Scientist: The target is an Rsd/AlgQ family anti-sigma factor from Cellvibrionales: MTDQSEKASIEPIVNLVAQWLEERRLLLARYGDLANVKPFSAQNTMHRESLREFCQAMVDYLSRVHFEVFEKVNQSQNLFSKEKSNNLLGDLTKRVELTTDHFLDFNDKYLATDDLATLTSDLSILGEELAKRFELEDKVIALVRQAISSSDEN

The starting antibody Fv, numbered sequentially along its heavy chain (HC) and light chain (LC), is: VH: QVQLVQSGSEVKKPGASVKVSCKASGYNITSYAISWVRQAPGQGLEWMGWIFPSLGKTKYGNNLQGRVTVTTDTSTATAYMEVRSLTSDDTAVYYCARGLLKFFPGARLVWGQGTLVTVSS VL: DVVMTQSPLSLPVTLGQPASISCRSSQSLVYLGSGSYLNWFQQRPGQSPRRLIYKVSNRDSGVPDRFSGSGSGTTFTLKISRVEAEDVGIYYCMQAVGGSLTFGQGTKVEIK

Colleague: Every structure and binding effect here is computed, not measured.

Scientist: Does HC F103→L leave binding intact?

Colleague: No, it is predicted to impair binding. The phenylalanine, in CDR-H3, rests against target H66. Leucine keeps that contact and adds target F67, while HC S54 gains a hydrogen bond to target D60. These contacts don't explain the loss, though a flat ring may suit this aromatic patch better than a branched chain.

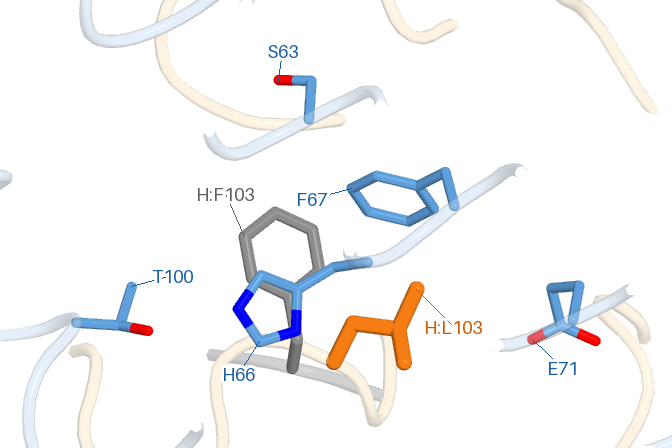
HC F103→L near target H66 and F67, with the old side chain in gray, the new one in orange and target residues in blue. Throughout, dashed lines are the polar contacts of just the one model drawn; the text goes by what most predictions agree on, which may be fewer bonds.

Scientist: How does HC R108→I fare against the parent sequence?

Colleague: It fares far worse in the predictions. This CDR-H3 arginine lies against target L104 and forms salt bridges with target D105 and D108. With isoleucine, the complex cannot be modelled reliably. The acidic patch probably needs arginine's reach and positive charge, and isoleucine has neither.

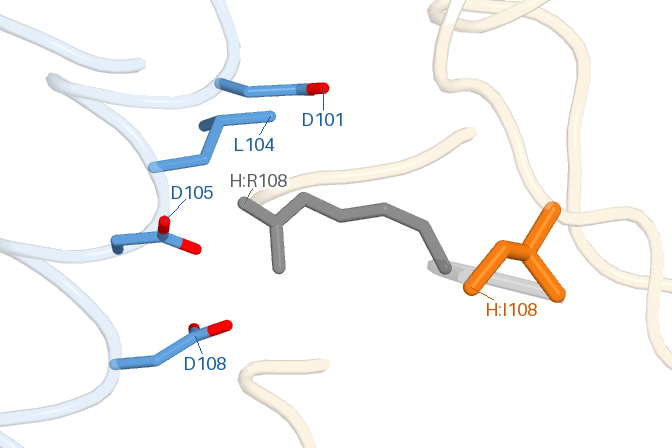
HC R108→I with target D101, L104, D105 and D108.

Scientist: If we swap in LC K55→R, does the binder hold on any differently?

Colleague: Not really; the predicted hold is much as before. Either residue makes a salt bridge from CDR-L2 to target E97, suggesting that both positive side chains serve. HC S31 and Y32 lose contact with target V59 and L104, respectively, at little apparent cost. The parent sequence keeps lysine.

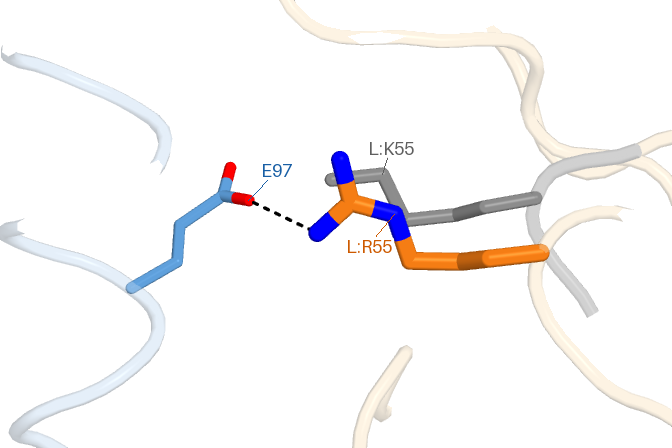
LC K55→R beside target E97.

Scientist: Does LC Y31→I improve affinity?

Colleague: No, predicted affinity drops sharply. This CDR-L1 tyrosine lies across target F70, E71 and N74 and hydrogen-bonds to the backbone at F70 and E71. The isoleucine variant has no dependable docked structure, so its contacts are unknown. A shorter, branched side chain probably cannot cover the helix surface as the ring does.

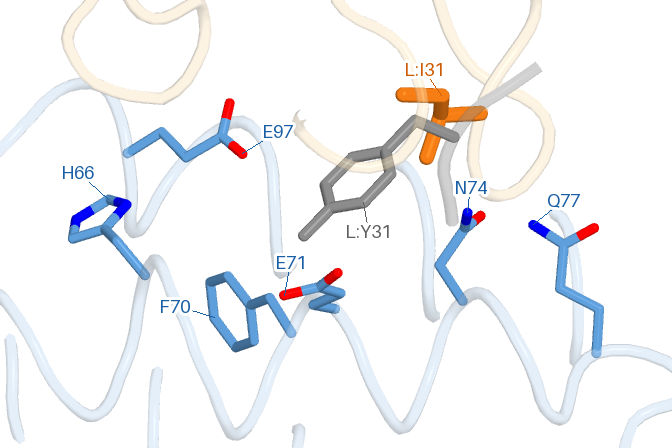
LC Y31→I with target F70, E71 and N74.

Scientist: Tell me what HC S31→Y does to affinity.

Colleague: It lowers computed affinity by a large margin. The small CDR-H1 serine touches target V59, and tyrosine extends that contact to target Q56 and N107. The broader contact doesn't account for the drop, but the ring may be too bulky for the loop to sit comfortably.

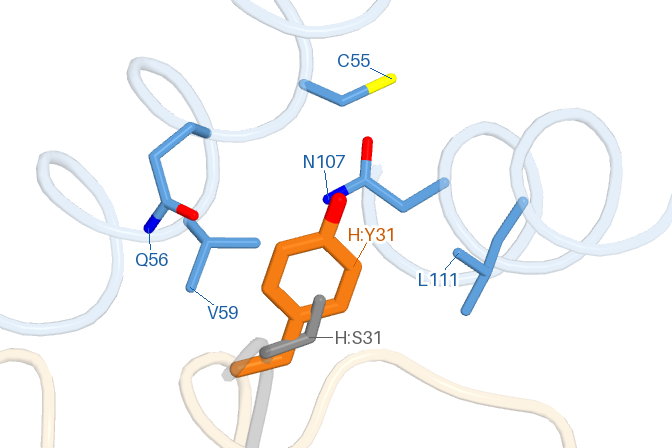
HC S31→Y among target Q56, V59 and N107.

Scientist: Does binding survive LC Y31→F?

Colleague: Yes, and it is predicted to improve. Phenylalanine gives up tyrosine's hydrogen bonding to the target backbone but still covers target F70, E71 and N74, and nearby LC S34 gains contact with target T93. Together with the isoleucine result, this suggests the ring is what matters. The hydroxyl may not repay the cost of shedding its water. This variant becomes the parent sequence.

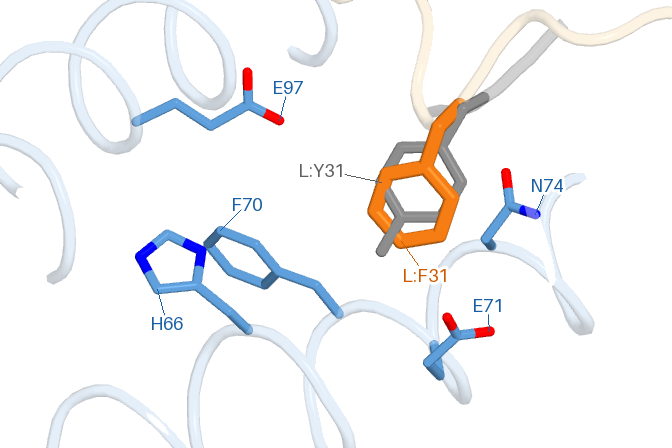
LC Y31→F with target F70, E71 and N74.

Scientist: How does HC F52→Y compare with that parent sequence?

Colleague: It is predicted to fare worse. The CDR-H2 phenylalanine sits against target S63 and F67. Tyrosine keeps those contacts and adds hydrogen bonds to target D60 and S63, but HC L55 loses contact with target E68. Accommodating a polar group may shift the loop at a cost the new bonds don't cover.

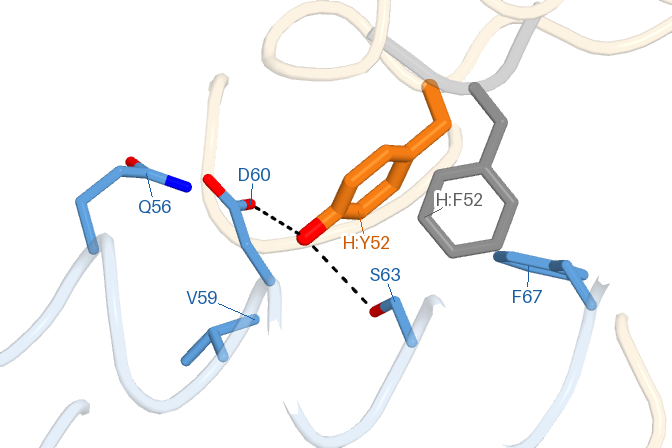
HC F52→Y near target D60, S63 and F67.

Scientist: With LC S34→G, does the grip change?

Colleague: Yes, the modelled grip weakens. Serine in CDR-L1 nestles against target T93 and K94, whereas glycine only grazes target G90. The contact between HC L55 and target E68 also goes. Removing even a small side chain probably costs close fit, and glycine may loosen the loop.

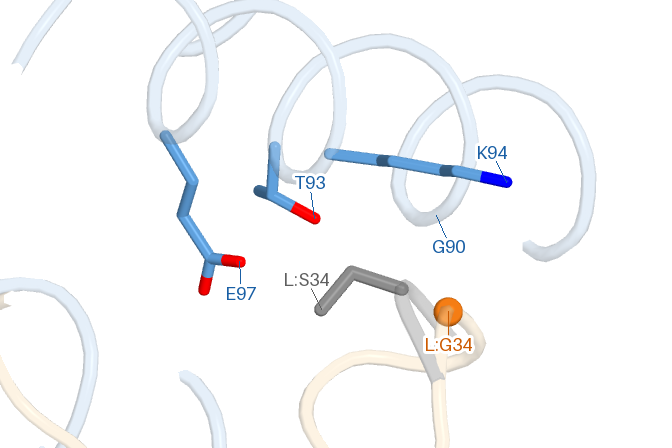
LC S34→G with target G90, T93 and K94.

Scientist: Is affinity any higher with LC G99→L?

Colleague: Yes, predicted affinity improves. Glycine in CDR-L3 hardly reaches target E71, while leucine settles against it. Glutamate has nonpolar carbons below its charged tip, so leucine plausibly fills spare room along them, with no other contact lost. It joins LC F31 in the parent sequence.

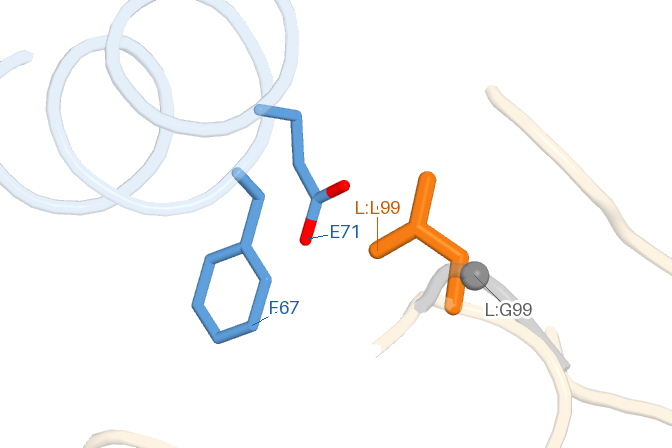
LC G99→L beside target F67 and E71.

Scientist: What does HC G106→H do to affinity?

Colleague: It lowers it, by prediction. This CDR-H3 glycine has no lasting contact with the target. Histidine touches and hydrogen-bonds to target D101, but HC R108 loses the salt bridge and backbone hydrogen bond it makes to that residue in the parent sequence. HC S54 also loses contact with target D60. Histidine seems to displace a better partner.

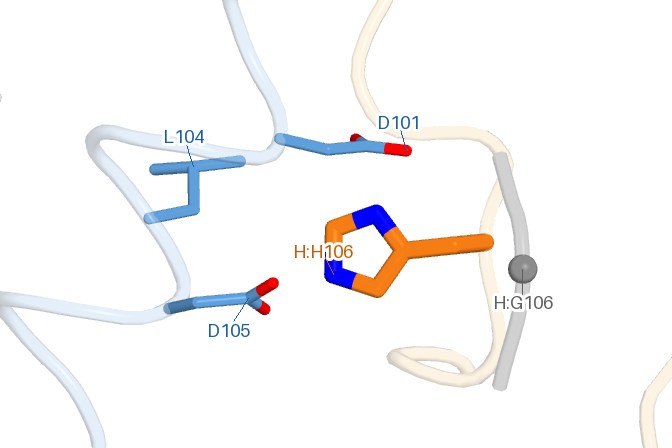
HC G106→H with target D101, L104 and D105.

Scientist: Does HC K57→L leave binding intact?

Colleague: No, modelled binding suffers. The CDR-H2 lysine forms a salt bridge with target E68, which leucine merely brushes. Its neighbours HC S54 and L55 lose their close fit against target D60 and E68, respectively. A positive charge probably helps hold this loop near the acidic surface.

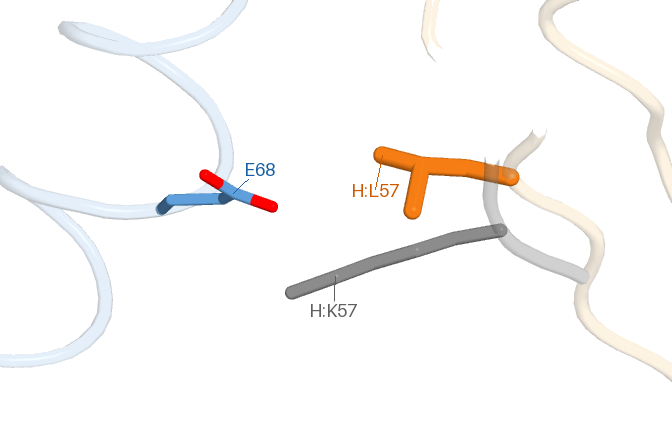
HC K57→L beside target E68.

Scientist: How does the LC G35→S variant fare?

Colleague: About equally, in the predictions. This CDR-L1 glycine makes no consistent target contact. Serine skims target K94 and E97, and LC S34 picks up target G90. There seems to be room for a small side chain but little to gain, and glycine stays.

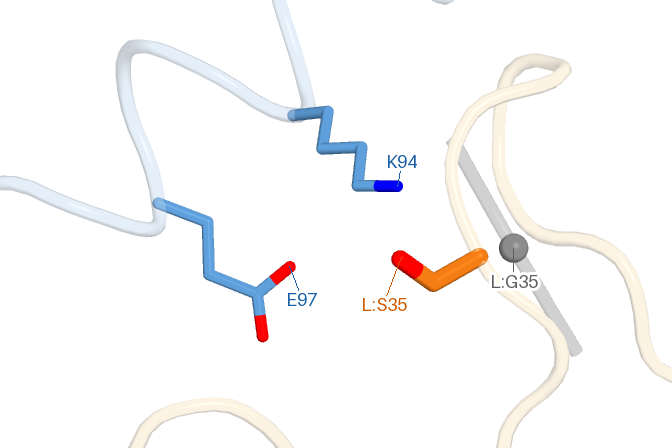
LC G35→S near target K94 and E97.

Scientist: If we put in HC L101→Y, is the hold any different?

Colleague: Yes, it is predicted to be much weaker. The CDR-H3 leucine sits against target F67. Tyrosine does too, adding a hydrogen bond to target E71, but the surroundings rearrange. HC W50 and L55 meet target F67 while HC F103 leaves it. HC S54 loses contact with target D60, and LC L32 gains target L89. The larger side chain may disturb an already snug fit around F67.

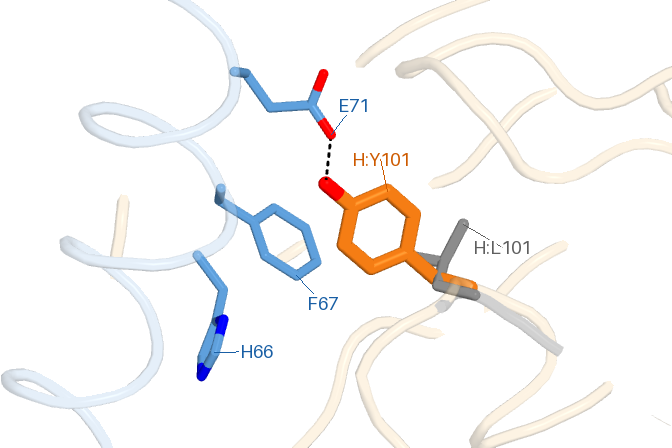
HC L101→Y with target H66, F67 and E71.

Scientist: Does LC V97→K raise affinity?

Colleague: No, computed affinity is about steady. Valine in CDR-L3 has only glancing contact with target E71, and lysine is similarly loose against target E71 and N74. Elsewhere, HC N28 gains contact with target L111. No salt bridge forms, which may be why the charge adds little. We keep valine.

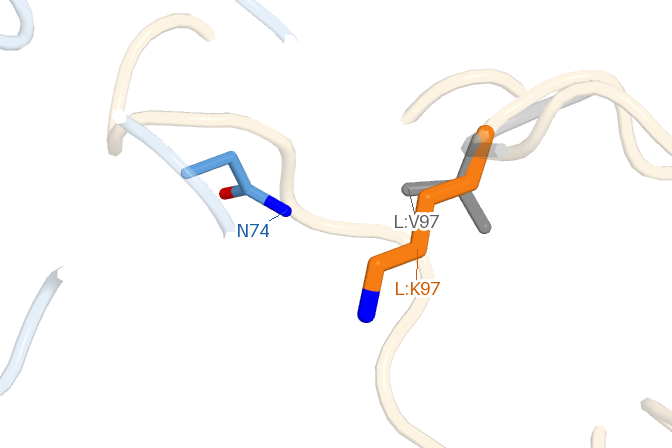
LC V97→K near target N74.

Scientist: Tell me how HC F52→H affects affinity.

Colleague: It is predicted to lower it. Histidine still meets target F67 but trades phenylalanine's snug contact with target S63 for a hydrogen bond. HC F103 shifts from target F67 to F70, HC L55 shifts from target E68 to F67, HC S54 loses contact with target D60, and HC S31 gains target V59. As with tyrosine, a more polar ring seems to suit this spot less well despite its hydrogen bonding.

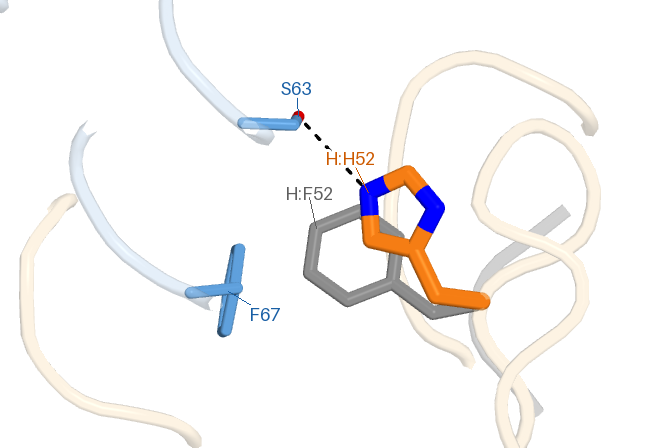
HC F52→H with target S63 and F67.

Scientist: Is binding preserved with HC K57→R?

Colleague: Yes, predicted binding is essentially untouched. Arginine lacks lysine's salt bridge and makes only faint contact with target F67 and E68, while HC L55 exchanges target R64 for F67. Since leucine does worse here, a positive charge nearby may matter more than that particular bridge. Lysine stays.

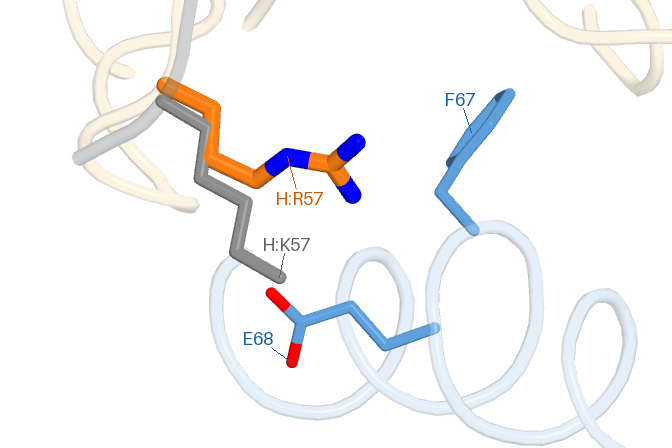
HC K57→R near target F67 and E68.

Scientist: Which design is best overall?

Colleague: The one with LC Y31→F + LC G99→L, which is predicted to bind far better than the start and has a confidently modelled interface: VH: QVQLVQSGSEVKKPGASVKVSCKASGYNITSYAISWVRQAPGQGLEWMGWIFPSLGKTKYGNNLQGRVTVTTDTSTATAYMEVRSLTSDDTAVYYCARGLLKFFPGARLVWGQGTLVTVSS VL: DVVMTQSPLSLPVTLGQPASISCRSSQSLVFLGSGSYLNWFQQRPGQSPRRLIYKVSNRDSGVPDRFSGSGSGTTFTLKISRVEAEDVGIYYCMQAVGLSLTFGQGTKVEIK

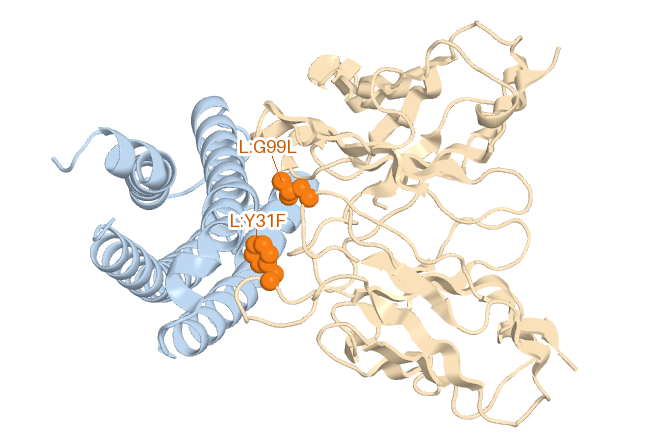
The whole final complex, with the target in pale blue, the binder in pale orange and the side chains of LC Y31→F + LC G99→L as orange spheres.

Scientist: What does this target want from a binder?

Colleague: The predictions favor well-fitted nonpolar side chains along the helix that carries target S63, H66, F67, F70 and N74. That means phenylalanine at HC 52, HC 103 and LC 31, leucine at HC 101, and leucine at LC 99 against target E71.

They also favor positive charges facing the acidic residues. HC R108 serves target D101, D105 and D108, while lysine or arginine suits both HC 57, near target E68, and LC 55, opposite target E97. HC Y32, L55, K102 and F104, along with LC L32 and Y37, also carry the modelled interface, though no variant changes them.

Small residues are preferred elsewhere: serine at HC 31 and LC 34, and glycine at HC 106. LC 35 and LC 97 tolerate the mutations tried. The predictions argue against replacing the favored rings or charges with aliphatic side chains, trimming LC 34 to glycine, and adding bulk or polar rings where the fit is already close, even when that brings a new hydrogen bond.